# A minibinder on the surface of quinol monooxygenase YgiN

The binder covered a helical stretch of YgiN, a quinol monooxygenase from Pseudonocardiaceae, together with adjoining loops. This surface mixed aromatic and aliphatic side chains with charged groups and a pair of prolines.

Target sequence: MILTITELLVVPGAEAEFLIAVDKALPELLGAAGCHSARLVRCTSAPERFVLLSEWATLESHTEDFYRSEAFLRWRDAVSEHLCEPPRVEHAEDLTGLITR

Starting binder, 87 residues: SDLEEAKKILSKTREIYGEIIFNRELEFPKEFVKEMFVRRSKIIKLIKKAIKSGDSKKIKRIRRQAKKKLKIFKKLYEKEVKELKNQ

All structures and binding outcomes here were computed, not measured. Each step was compared with the reference, the best design up to that point.

## Step 1: G18W

With G18W, the complex was predicted to form far less readily. Gly18, in the binder's first helix, had lain just against target Arg76, Asp77 and Ser80. The variant could not be placed reliably, suggesting too little room for an indole ring.

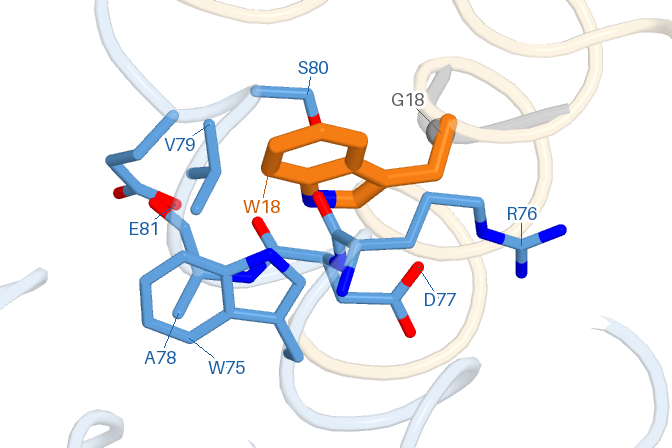
G18W overlaid on the reference pose, with the old side chain gray, the new one orange and target residues Trp75 to Glu81 blue. Dashes in these pictures mark polar contacts in a single prediction; the description keeps to bonds found in a majority of the models.

## Step 2: F22L

Putting F22L into the first helix lowered predicted affinity. Binder Phe22 had nestled among target Phe72, Arg76, Val79 and Pro87. Leucine left the binding geometry uncertain, perhaps because it filled this largely nonpolar site less fully.

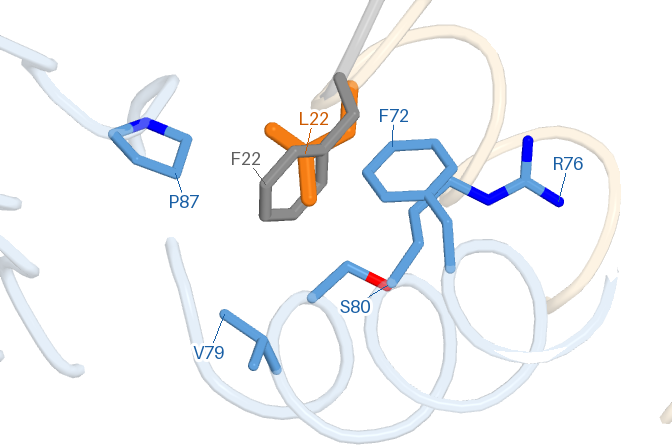
F22L with target Phe72, Arg76, Val79 and Pro87.

## Step 3: R14H

The model indicated that R14H weakened the interface. Arg14, in the binder's first helix, had formed a salt bridge with target Glu81. No dependable pose emerged with histidine, which is shorter and mostly neutral and probably could not replace that pairing.

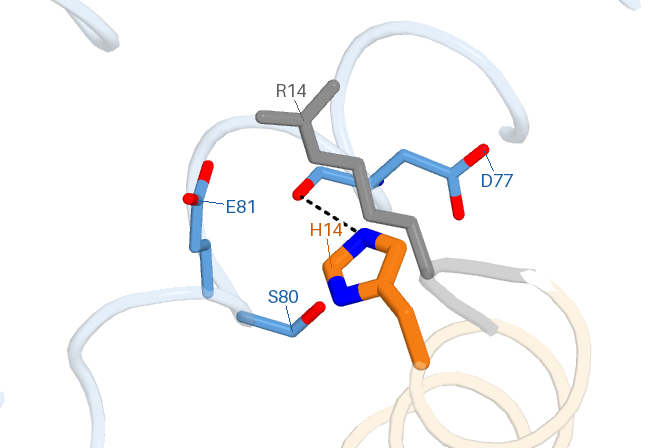
R14H with target Asp77, Ser80 and Glu81.

## Step 4: I21L

With I21L, binding was expected to be far better, and the variant became the reference. Ile21, in the binder's first helix, had rested against target Ser80, Glu85, Pro86 and Pro87, whereas leucine met Ser80, Leu83 and Pro86. Moving the side chain's branch outward may have improved its fit against the target loop.

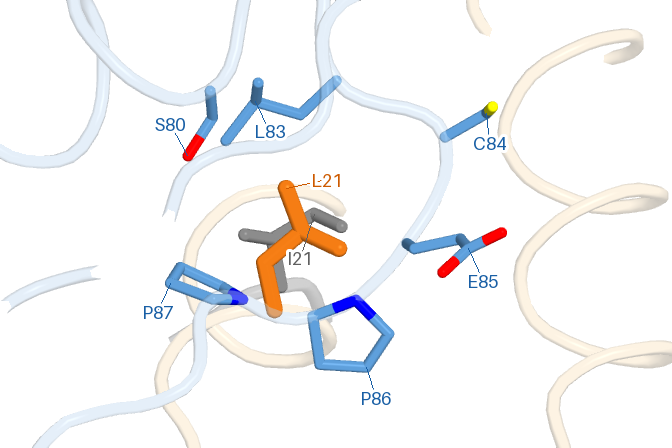
I21L with target Ser80 and Leu83 to Pro87.

## Step 5: I44L

I44L left the binder holding about as tightly in the model and was not kept. Ile44, in the binder's second helix, had made no lasting target contact, and leucine only grazed target Glu81.

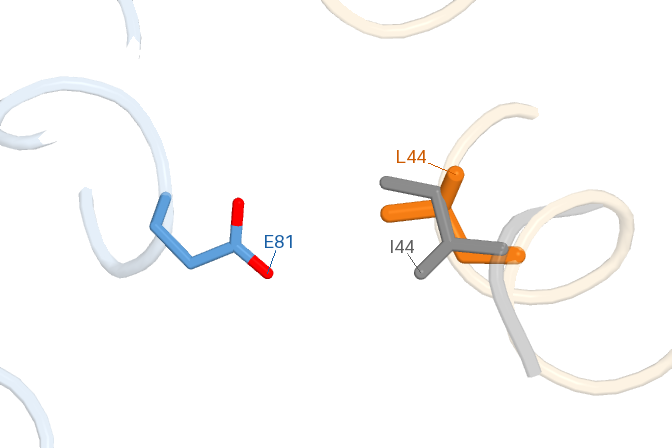
I44L beside target Glu81.

## Step 6: E19D, F37Q and I44L

With E19D, F37Q and I44L together, the complex was predicted to form less readily. Phe37, in the binder's second helix, had covered target Val11, His82, Leu83 and Cys84, while glutamine only brushed Val11 and Leu83. Binder Asp19, like the glutamate before it, skimmed target Arg76. Binder Leu44 grazed target Glu81, and binder Leu21 gained contact with target Glu85. Lost aromatic packing was a possible cause, though this step did not isolate it.

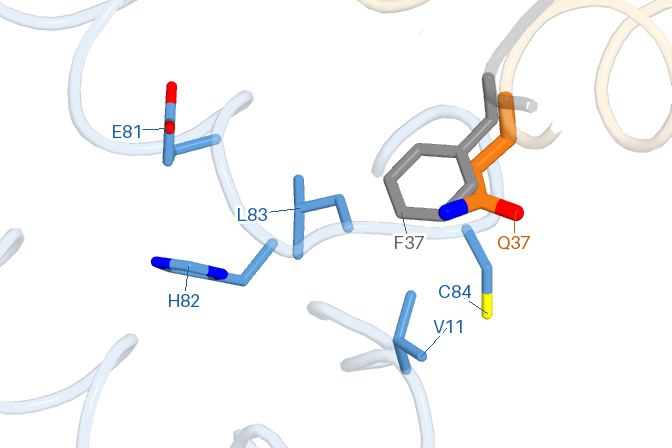
F37Q with target Val11 and Glu81 to Cys84.

## Step 7: E19D, R40S and I44L

Introducing E19D, R40S and I44L raised predicted affinity, and all three were carried forward. Arg40, in the binder's second helix, had held target Glu81 through packing, a salt bridge and a hydrogen bond to its backbone. Serine gave these up, while binder Leu44 settled against Glu81 and binder Asp19 only skimmed target Arg76.

Elsewhere, binder Arg14 and Leu21 gained packing against target Asp77 and Glu85, respectively, while binder Val33 and Phe37 lost theirs against target Pro86 and Cys84. Removing the arginine may have made room for Leu44, but no single edit could be credited.

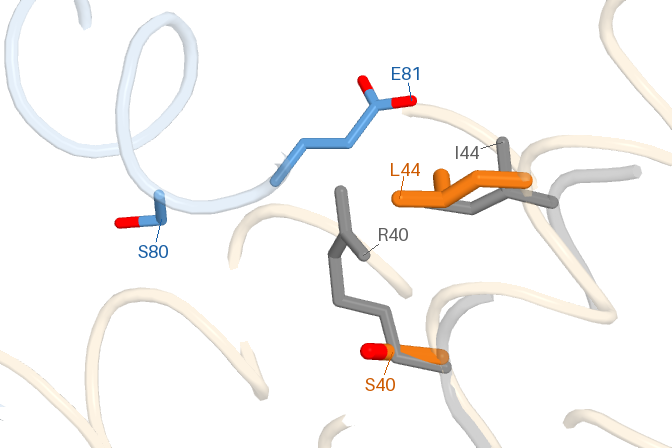
R40S and I44L with target Ser80 and Glu81.

## Step 8: R24D

In the model, R24D greatly weakened the interface. Arg24, in a binder loop, had hydrogen-bonded to the backbone of target Thr63 and lain against Tyr67. The variant had no well-defined pose, plausibly because aspartate is short and cannot donate such a bond.

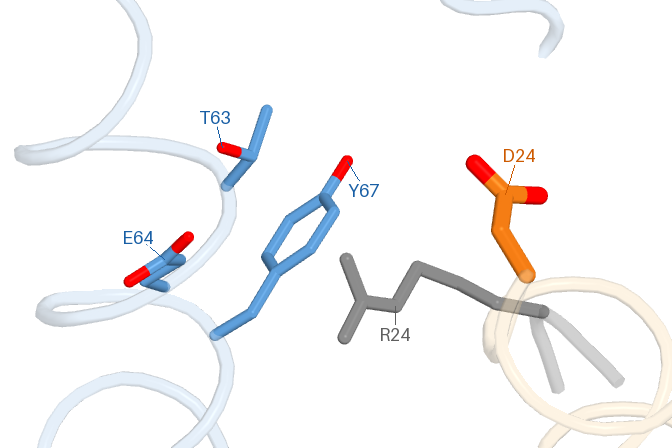
R24D with target Thr63, Glu64 and Tyr67.

## Step 9: F37Q

With F37Q made alone, binding was expected to be far better, and this variant became the reference. Binder Phe37 had contacted target Val11 and Leu83, and glutamine retained only Val11, so the contacts did not explain the gain. This design differed from that of step 6 only by R40S, showing that the predictions favored binder Ser40 over Arg40 when Gln37 was present.

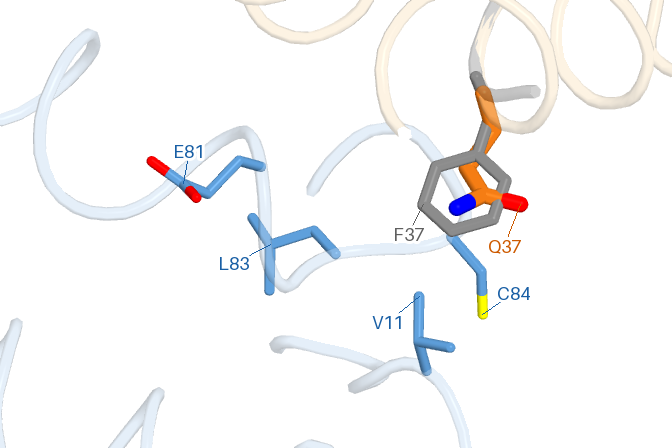
F37Q with target Val11, Glu81, Leu83 and Cys84.

## Step 10: E15N

E15N left predicted binding about as tight, and the reference stood. At this position in the binder's first helix, glutamate and asparagine both made only glancing contact with target Arg76 and Asp77.

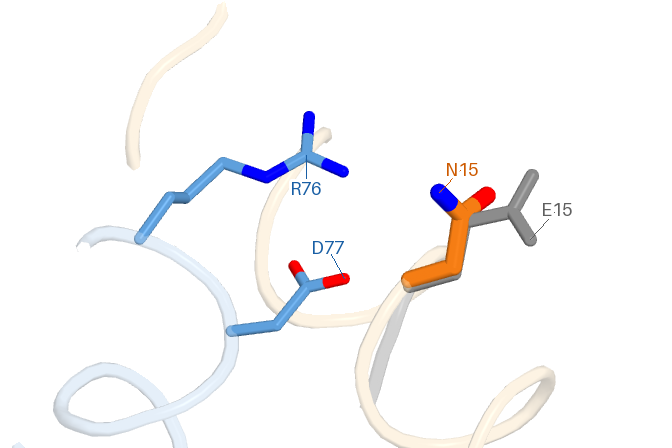
E15N with target Arg76 and Asp77.

## Step 11: R14E, D19H and L21A

After R14E, D19H and L21A, the complex was predicted to form far less readily, and its arrangement was uncertain. Binder Arg14 had paired with target Glu81, binder Asp19 had brushed target Arg76, and binder Leu21 had fitted against target Ser80, Leu83, Glu85 and Pro86. Charge repulsion and lost packing were both plausible, but the edits' effects could not be separated.

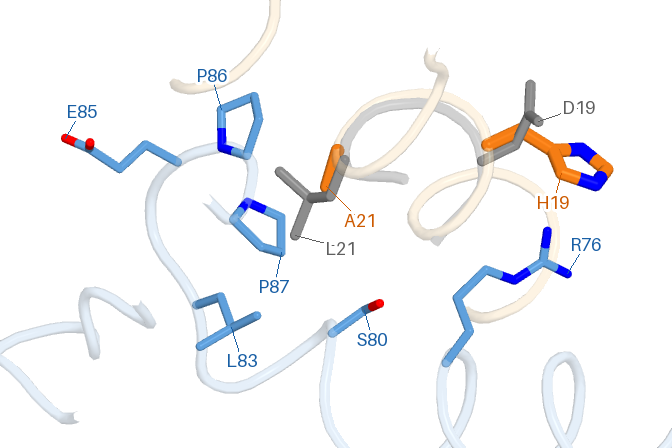
L21A and D19H overlaid on the reference pose, with target Arg76, Ser80, Leu83, Glu85 and Pro86.

## Step 12: F22Q

Putting F22Q into the binder sharply lowered predicted affinity. Glutamine kept the ring's contacts with target Arg76 and Pro87 but lost Phe72, Val79 and Leu83. Together with F22L, this suggested a site suited to a large aromatic group.

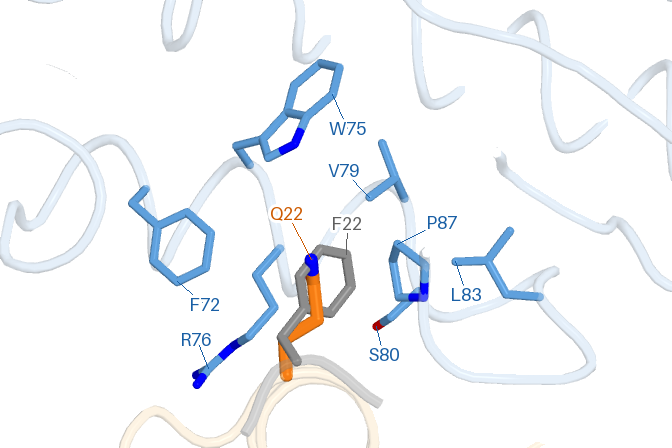
F22Q with target Phe72, Arg76, Val79, Leu83 and Pro87.

## Step 13: L44Q

The model indicated that L44Q weakened the interface. Glutamine still lay against target Glu81, as leucine had, but binder Tyr17 lost its own packing there. Leucine may have better supported the side chains gathered around that glutamate.

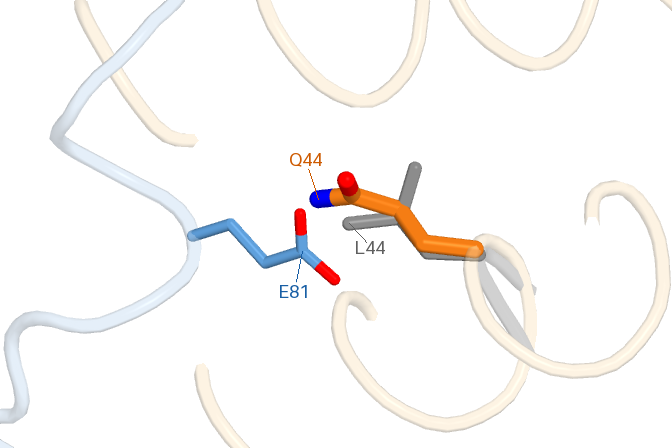
L44Q beside target Glu81.

## Step 14: K48H

With K48H, binding was expected to be far poorer. Lys48, in the binder's second helix, had formed a salt bridge with target Glu81. Histidine offered a hydrogen bond instead, and binder Tyr17 again lost its packing against Glu81. A long, positively charged side chain appeared to matter here.

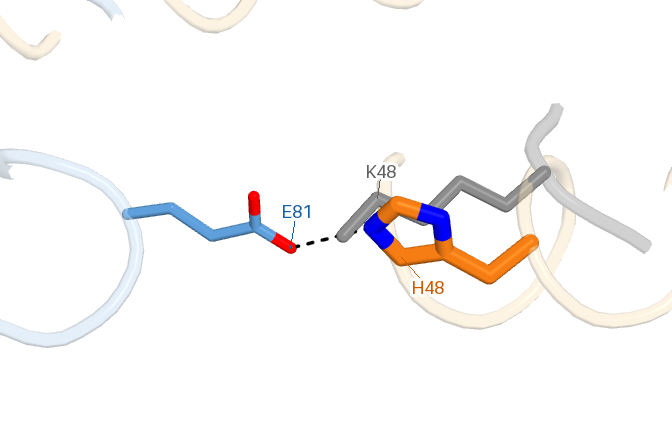
K48H beside target Glu81.

## Step 15: R24W

R24W left the binder holding far less tightly in the model. Binder Arg24 had engaged target Thr63 and Tyr67 despite the nearby positive charge of target Arg68. Tryptophan lost both contacts and merely brushed Arg68, so any relief of repulsion was apparently outweighed.

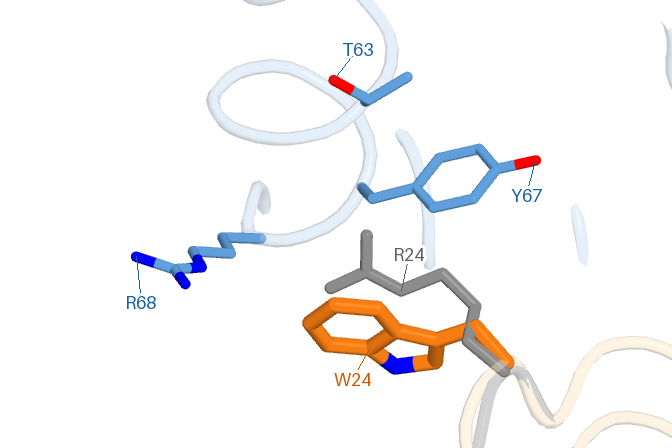
R24W with target Thr63, Tyr67 and Arg68.

## Step 16: E15Q

With E15Q, the complex was predicted to form about as readily, and the edit was not kept. Glutamine, like glutamate, scarcely reached target Arg76 and Asp77, again suggesting that charge at binder position 15 mattered little.

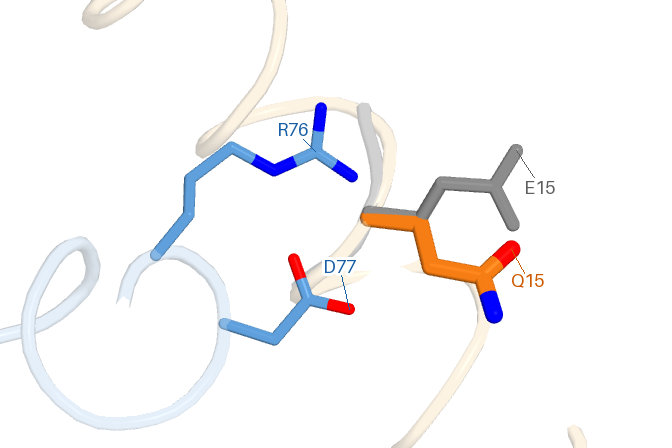
E15Q with target Arg76 and Asp77.

## Step 17: R24Y

Introducing R24Y made predicted affinity fall steeply, and no trustworthy pose was found. Like aspartate and tryptophan, tyrosine presumably could not reproduce the way binder Arg24 reached the backbone of target Thr63 while resting on Tyr67.

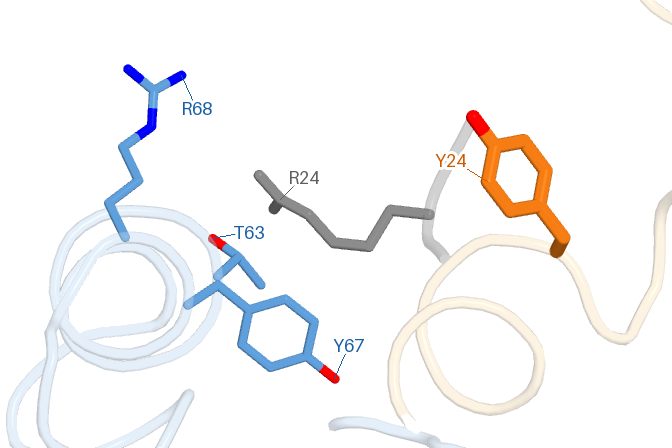
R24Y overlaid on the reference pose, with target Thr63, Tyr67 and Arg68.

## Step 18: V33K

In the model, V33K severely weakened the interface. Val33, in the binder's second helix, had only lightly touched target Cys84 and Pro86, and the variant had no settled placement. Such slight contacts did not explain the loss, although a long, charged side chain may have been hard to accommodate.

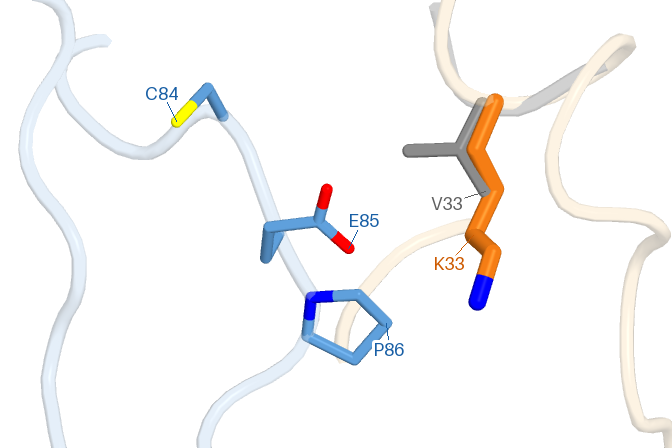
V33K with target Cys84, Glu85 and Pro86.

## Step 19: L44Y

With L44Y, binding was expected to be poorer. Tyrosine and leucine both rested against target Glu81, so the contacts gave no clear reason. Alongside the isoleucine and glutamine variants, this suggested a preference for a medium-sized aliphatic side chain.

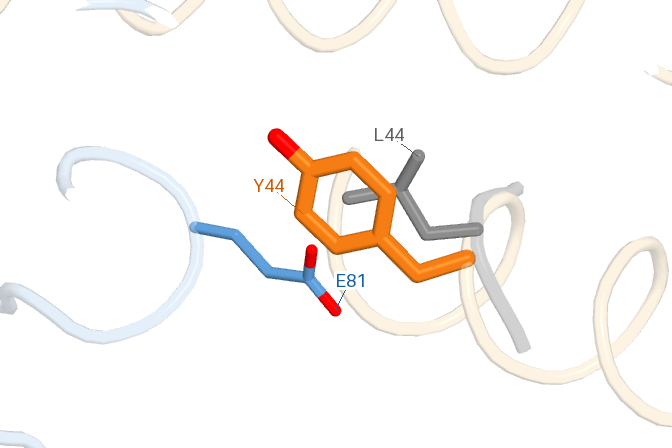
L44Y beside target Glu81.

## The resulting design

The best design was the reference from step 9, carrying E19D, I21L, F37Q, R40S and I44L. Its predicted binding was far better than that of the starting binder, and its interface was modelled with confidence.

Final sequence: SDLEEAKKILSKTREIYGDILFNRELEFPKEFVKEMQVRSSKILKLIKKAIKSGDSKKIKRIRRQAKKKLKIFKKLYEKEVKELKNQ

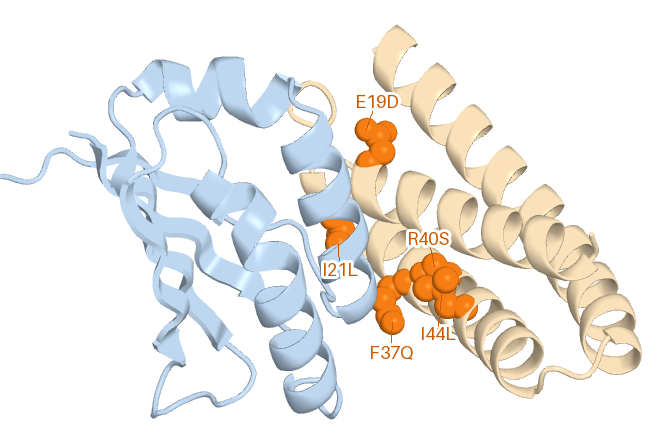
The whole final complex, with the target pale blue, the binder pale orange and the side chains that differ from the start as orange spheres.

## What this target wants from a binder

The predictions favored long, positive side chains at binder positions 14 and 48, both paired with target Glu81, and an aliphatic leucine at 44 against the same residue. Binder Tyr17, never varied, also lay there and hydrogen-bonded to the backbone of target Leu83.

For packing, they favored binder Leu21 against the target's proline-bearing loop and an aromatic Phe22 against target Phe72 and Val79. In the binder loop, arginine at 24 was preferred for its reach to target Thr63 and Tyr67. Binder Gln37 was favored beside target Val11 when accompanied by the small Ser40, while binder position 15 tolerated neutral amides.

The predictions argued against bulk at binder position 18, lysine at 33, histidine at 14 or 48, glutamine or tyrosine at 44, and every replacement tried at 22 and 24.